# Redesigning a nanobody against a Streptomyces I36 protein

The target was a peptidase inhibitor family I36 protein from Streptomyces, or possibly one domain of it.

Target sequence: MIRRRIACLALLTSAVTATGMATASAAPGDTMNMCGSQLTPAGYVDTQWWNSWSCGSGTFNPNMKQIKQLTGYPVGTEVNACASTWPPAGWTITRSYYSGACRYSAVPSFDPNSWTLRRTS

Starting nanobody, numbered sequentially rather than by an antibody scheme: QVQLVESGGGLVQAGGSLRLSCAASGRTSDIDSMGWFRQAPGKEREIVGAINTDTGATYYADSVRGRVTISRDYAQNTVYLQMNSLKPEDTAVYYCAALPRYFTGPFLPRSAYQYWGQGTQVTVSS

The two are predicted to dock like this:
Amino acid sequence: MIRRRIACLALLTSAVTATGMATASAAPGDTMNMCGSQLTPAGYVDTQWWNSWSCGSGTFNPNMKQIKQLTGYPVGTEVNACASTWPPAGWTITRSYYSGACRYSAVPSFDPNSWTLRRTS
Amino acid sequence: QVQLVESGGGLVQAGGSLRLSCAASGRTSDIDSMGWFRQAPGKEREIVGAINTDTGATYYADSVRGRVTISRDYAQNTVYLQMNSLKPEDTAVYYCAALPRYFTGPFLPRSAYQYWGQGTQVTVSS
Repeated sequence: MIRRRIACLALLTSAVTATGMATASAAPGDTMNMCGSQLTPAGYVDTQWWNSWSCGSGTFNPNMKQIKQLTGYPVGTEVNACASTWPPAGWTITRSYYSGACRYSAVPSFDPNSWTLRRTS
Repeated sequence: QVQLVESGGGLVQAGGSLRLSCAASGRTSDIDSMGWFRQAPGKEREIVGAINTDTGATYYADSVRGRVTISRDYAQNTVYLQMNSLKPEDTAVYYCAALPRYFTGPFLPRSAYQYWGQGTQVTVSS
């Protein structure tokens, strides 16, 4: 029931010709930052984590993340991302690895925390 | 507030198959992803694979790719690990684990997982 409202909204926005061209849609690869406690929006992946006092204090754990839009990339595109967000539909994991950019915890670890994604459809 | 219970472990001959189950109960709306981990004697706990409980998307570690399948039963809040072509090196305690919903992916380090089952032993004889 809630999911149907989102679909209706998307259809309305795609049908409107905007006279103010300020925003039409974000370009693939566009990034923004958000606190880690917020859900990453559909079509985005996490690409970096760090600690920011603006997302809370009293811990050394990463609590801020950078997200990147994957909507609009052509088939065959590869993007490196943190494994903290499942790939969007049409993207396949081609390998997993460790990256310091994707550390979730202040405790040192070399466990895999990242993956390369390839758009396959 | 989430409880995880594994079952289905046991003794199996090399080349055989086993299916493990992980039943989740409690505030299951608080979790987004469930993972299977294993710990062989003298080794650290390592990821086997994970599933997005909403969409069914899966991830498999390279060491088991092609030999395991993770699936889910929405009605019973249960996740399965089907293991085929078992080898003696697959002998381990297998654990089910779950991530809080604010991670919208399987975040592979075991330190990210908040909820853990007690484990079930799998022994593969040669």

All structures and binding outcomes here were predicted from modelled complexes, and none was measured.

## P106G+P109F

The first design replaced two prolines in the binder's CDR3. P106 lay against target W86 and W115, and P109 against target N113. With P106G+P109F, the model suggested, the binder might well bind less avidly than the starting design, which remained the baseline.

No reliable pose emerged. Losing both prolines may have loosened the loop, but neither replacement could be blamed individually.

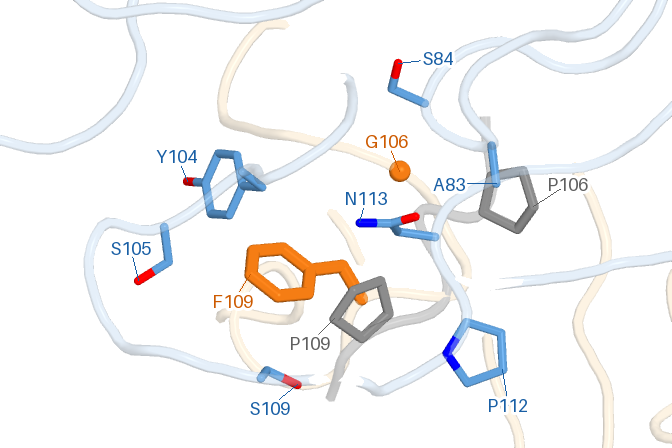
P106G+P109F laid onto the earlier pose near target A83, S84, Y104 and N113, with old side chains gray, new ones orange and target residues blue. Only one of the repeated predictions is pictured each time, with dashes for its possible hydrogen bonds; the discussion ignores those that don't recur across predictions.

## L108W

Binder L108, in CDR3, rested on target A83 and P112. Were the binder to take on L108W, the predicted result would be a large loss of binding.

The complex could not be modelled with confidence. A rigid indole was probably too bulky for a spot that accommodated leucine.

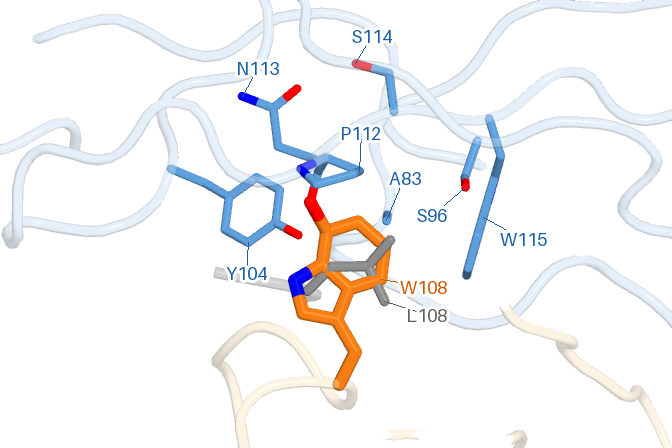
L108W with target A83, Y104, P112 and W115.

## S33M+I51M

Binder S33, in CDR1, hydrogen-bonded to target W86, which I51 in CDR2 only grazed. Variant S33M+I51M behaved in the prediction as a severely compromised binder.

It had no dependable pose. Methionine at 33 gave up a hydroxyl and may have crowded W86, although the replacement at 51 could also have contributed.

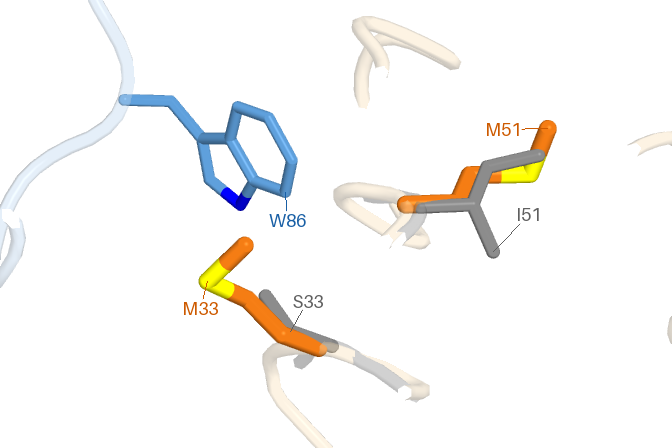
S33M+I51M laid onto the earlier pose beside target W86.

## F107M

Binder F107, in CDR3, packed against target W49, S84 and Y104 and made a main-chain hydrogen bond with A83. The computed call for F107M was that binding was essentially flat, so the baseline stood.

M107 kept that bond and lay along target A83, S84, T85 and W86. Binder T104 and G105 lost their main-chain bonds to W86 and S84, while T104 found the backbone of target G36. Binder P106 left W86 and met target Y104. The flexible methionine seemed to exchange one set of contacts for a comparable one.

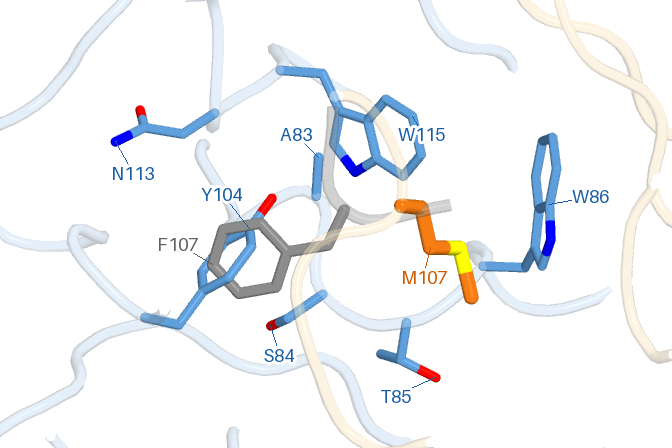
F107M with target A83, S84, T85, W86 and Y104.

## Y59G+F107Q

Binder Y59, in CDR2, covered target W86, I93, S96 and W115 and hydrogen-bonded to S96. F107 sat against target W49, S84 and Y104. Y59G+F107Q appeared highly detrimental to predicted binding.

The model found no convincing arrangement. Stripping away the tyrosine and putting a polar amide at 107 presumably cost much hydrophobic packing, in shares that could not be separated.

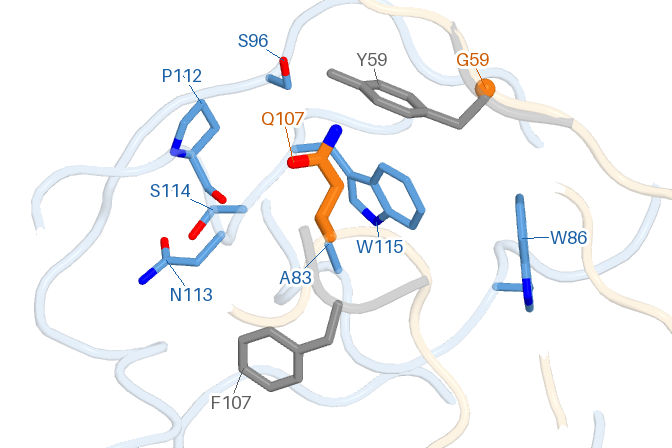
Y59G+F107Q laid onto the earlier pose near target A83, W86, S96 and W115.

## T104G+P109A

In CDR3, binder T104 touched target L39 and shared a backbone hydrogen bond with W86, while P109 met target N113. With T104G+P109A, the modelled binder might well bind much as before, and neither replacement was kept.

The pose shifted. The G104 backbone hydrogen-bonded to target Y104, and A109 only brushed target D111 and P112. Binder P106 traded the two tryptophans for target Y104, G105 lost its bond to S84, and F107 gained T85 and W86. These gains and losses apparently balanced.

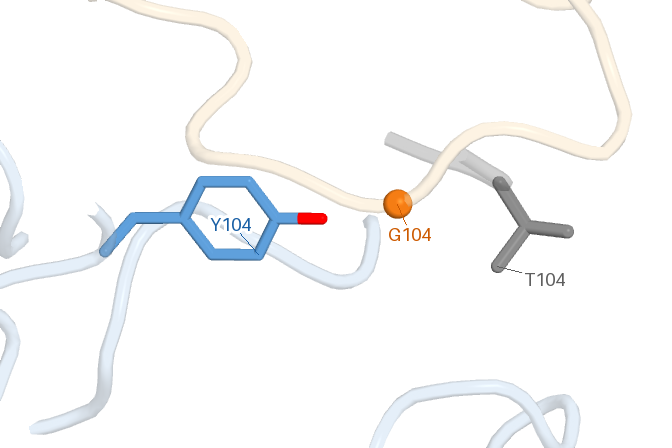
T104G near target Y104, with the old binder laid onto the new pose.

## L108Q+S111T

Binder L108 lay on target A83 and P112, and binder S111, also in CDR3, made only glancing contact with target S105. Were the binder to adopt L108Q+S111T, the expected result would be a large loss of binding.

No trustworthy pose was obtained. An amide against nonpolar alanine and proline was the likelier culprit, though S111T was never tested alone.

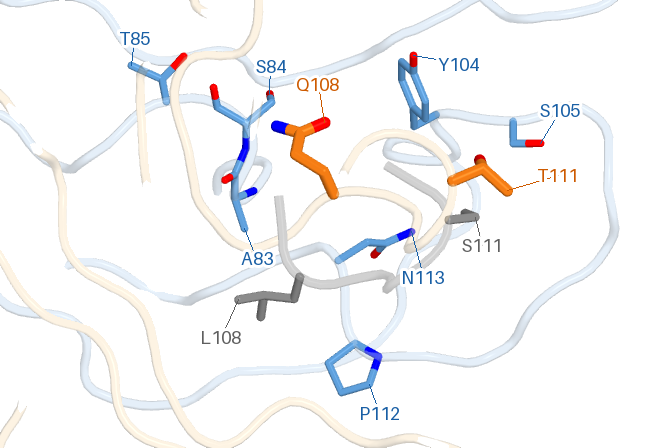
L108Q+S111T laid onto the earlier pose near target A83, Y104, S105 and P112.

## A112V

Binder A112, in CDR3, had no consistent contact with the target. Variant A112V behaved as an improved binder in the prediction and became the baseline.

V112 just reached target Y104, and binder P109 gained packing against target D111. Such small changes hardly explained the gain. The branched side chain may have helped to support the loop.

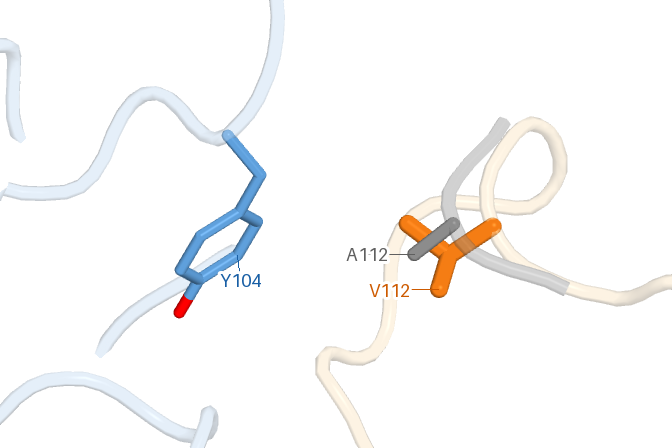
A112V beside target Y104.

## P106G+F107P

Binder P106 packed on target W86 and W115, while F107 contacted W49, S84 and Y104 and bonded to the A83 backbone. The computed call for P106G+F107P was that binding was up, and both replacements joined A112V in the baseline.

The pose moved, and P107 took over the two tryptophans, while G106 made a main-chain hydrogen bond with target S84. Binder T104 lost its bonds to the S84 and W86 backbones, and framework E44 no longer sat near the like-charged target D111.

In effect the proline had stepped one place along, which probably preserved the ring packing while glycine let the backbone adjust. That could explain why P106G fared differently with P109F, where no proline took its place, but the credit belonged to the pair.

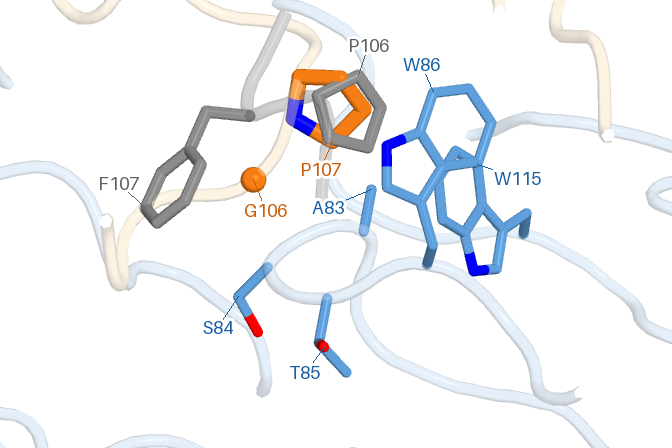
P106G+F107P with target S84, W86 and W115, the old binder laid onto the new pose.

## P109A

In the new baseline, binder P109 rested against target Y104. P109A appeared inconsequential for predicted binding and was not retained.

Alanine scarcely reached the tyrosine. Binder L108 gained target P112, while T104 lost L39 and G106 lost its bond to S84. The proline ring at 109 seemed dispensable.

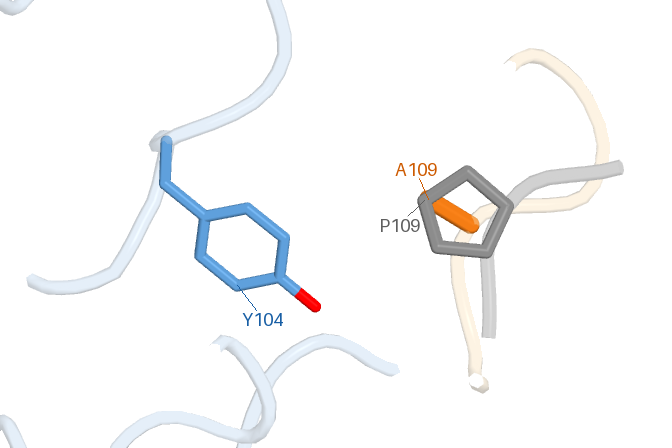
P109A beside target Y104.

## I51T+P109F

Binder I51 skimmed target W86, and P109 lay on target Y104. With I51T+P109F, the prediction was that the binder might well bind just as before, leaving the baseline unchanged.

T51 stayed at the margin of W86, and F109 spread across target Y104, S105 and N113. The binder's T104 contact with L39 and G106 bond to S84 were both lost, perhaps offsetting the extra aromatic packing.

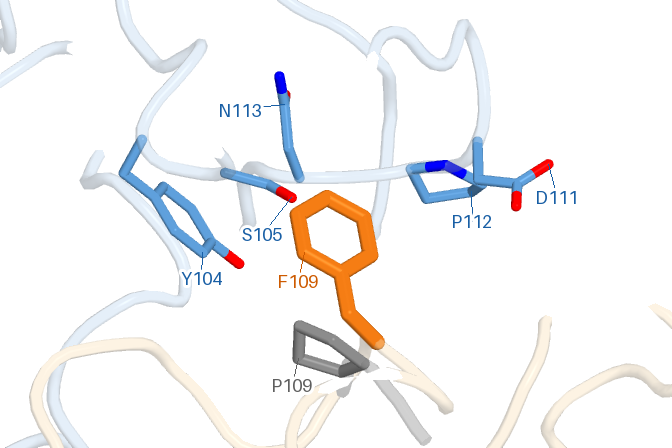
P109F with target Y104, S105 and N113.

## S29G+A50F

Binder S29, in CDR1, made no lasting target contact, whereas A50 in CDR2 sat directly against target W86. Were the binder to take on S29G+A50F, the modelled result would be a steep loss of binding.

The variant could not be placed reliably. A phenyl ring in place of a methyl probably took the space W86 needed, though an effect of the glycine could not be excluded.

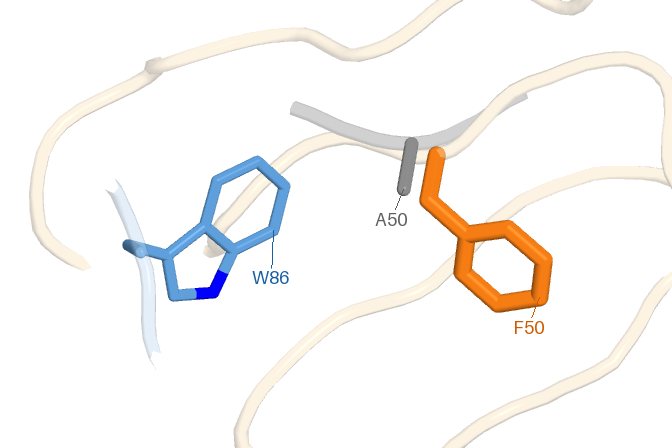
A50F beside target W86.

## S29D

This design changed only binder S29, which lay outside the stable interface. Variant S29D behaved computationally as a binder equivalent to the baseline, and it was not carried forward.

Aspartate found no steady partner either, so the added charge presumably stayed in solvent.

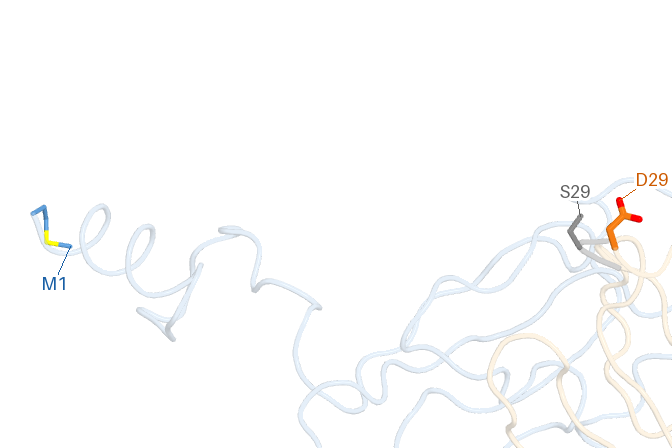
S29D with target M1.

## I51D

Binder I51 had only marginal contact with target W86. The predicted call for I51D was that binding was down.

D51 touched W86 just as lightly, so the contacts did not explain the loss. This position usually faces the nanobody core, where a charge could disturb CDR2 more than the neutral threonine tolerated earlier.

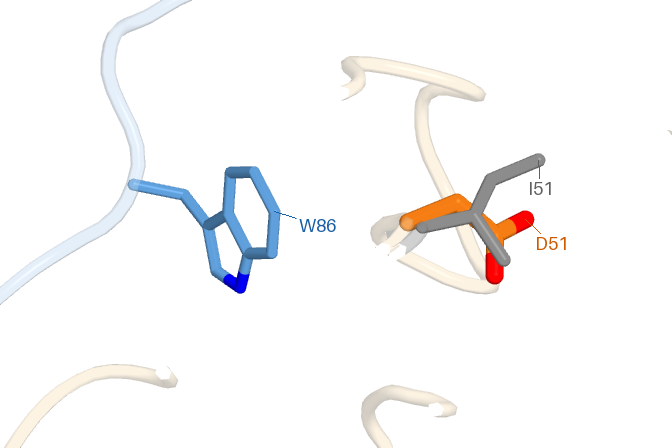
I51D beside target W86.

## Y59E+P109Y

Binder Y59 spanned target W86, I93, S96 and W115, and P109 met target Y104. Y59E+P109Y appeared severely detrimental to computed binding.

No credible pose remained. Since position 109 had accepted phenylalanine on this baseline, suspicion fell mainly on Y59E, which put a carboxylate against a largely hydrophobic patch.

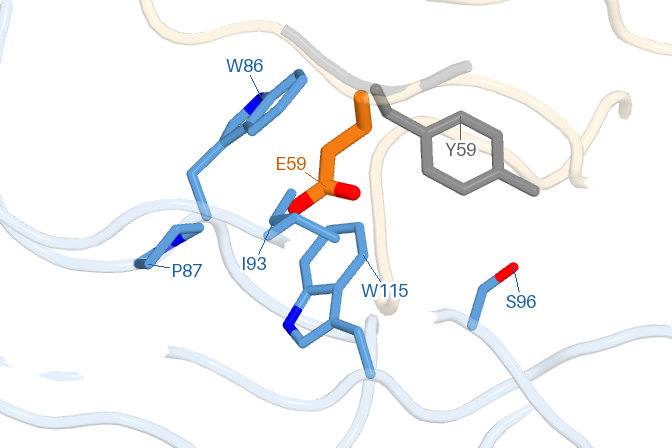
Y59E laid onto the earlier pose near target W86, I93, S96 and W115.

## F103W+P107M

In CDR3, binder F103 lightly touched target L39, and P107 packed against target W86 and W115. With F103W+P107M, the model indicated, the binder might well bind more avidly, and this design became the baseline.

W103 still only grazed L39. M107 kept both tryptophans, added S84 and T85, and made a main-chain hydrogen bond with A83. Binder L108 exchanged W115 for P112, and G106 lost its bond to S84.

Methionine offered a longer side chain and the backbone NH that proline lacks, a plausible source of the gain. Yet F107M had been neutral in the original loop, so the changed surroundings or W103 may also have mattered.

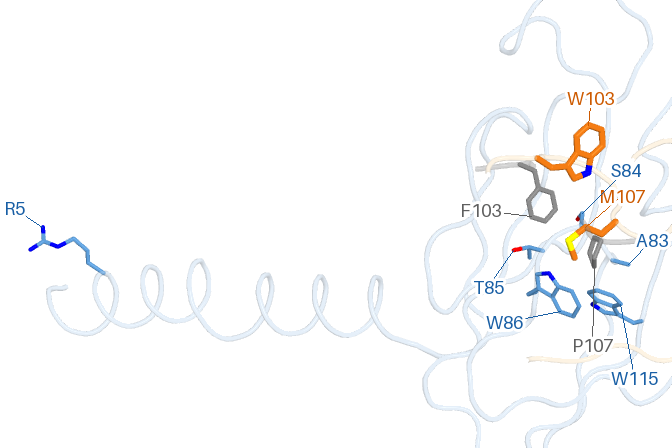
F103W+P107M with target A83, S84, T85, W86 and W115.

## L108Y

Binder L108 again lay against target A83 and P112. Were the binder to acquire L108Y, the predicted result would be a large loss of binding, so leucine stayed.

As with tryptophan, no pose could be trusted, which suggested too little room for a large aromatic ring.

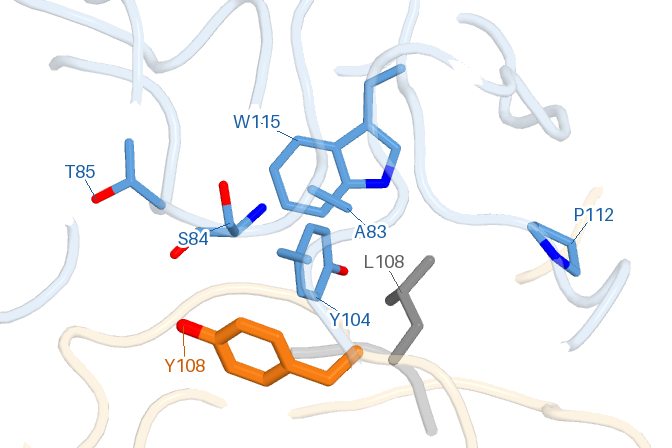
L108Y with target A83, Y104, P112 and W115.

## The final design

The best design carried F103W+P106G+F107M+A112V relative to the start. It was predicted to bind far better, with a confidently modelled interface.

Final sequence: QVQLVESGGGLVQAGGSLRLSCAASGRTSDIDSMGWFRQAPGKEREIVGAINTDTGATYYADSVRGRVTISRDYAQNTVYLQMNSLKPEDTAVYYCAALPRYWTGGMLPRSVYQYWGQGTQVTVSS

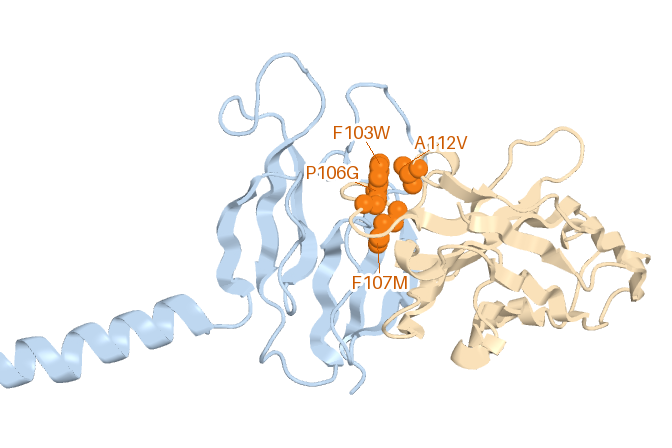
The whole final complex, with the target pale blue, the binder pale orange and side chains that differ from the start as orange spheres.

## What this target wants

The predictions favored a binder that enclosed target W86, using A50, N52, A57 and Y59 from CDR2 and M107 from CDR3. A small side chain seemed to suit binder position 50. Tyrosine suited 59, where its ring also covered target I93 and W115 and it hydrogen-bonded to S96. Designs that enlarged 33 or 50, or removed Y59, fared badly, though each carried a second replacement.

In CDR3, the models favored a nonpolar residue at 107, ultimately a methionine that reached both target tryptophans and bonded to the A83 backbone, alongside glycine at 106 and tryptophan at 103. They favored leucine at 108, against target A83 and P112, and valine over alanine at binder position 112.

Around this core, binder Y102 packed on target L39, and T104 bonded to the G36 backbone. Framework D62 and R65, never varied, hydrogen-bonded to the target strand running from I93 to S96.

Binder positions 29 and 109 appeared permissive but offered no gain. The predictions argued most directly against large aromatics at 108 and a negative charge at 51, and more tentatively against glutamine at 107 or 108.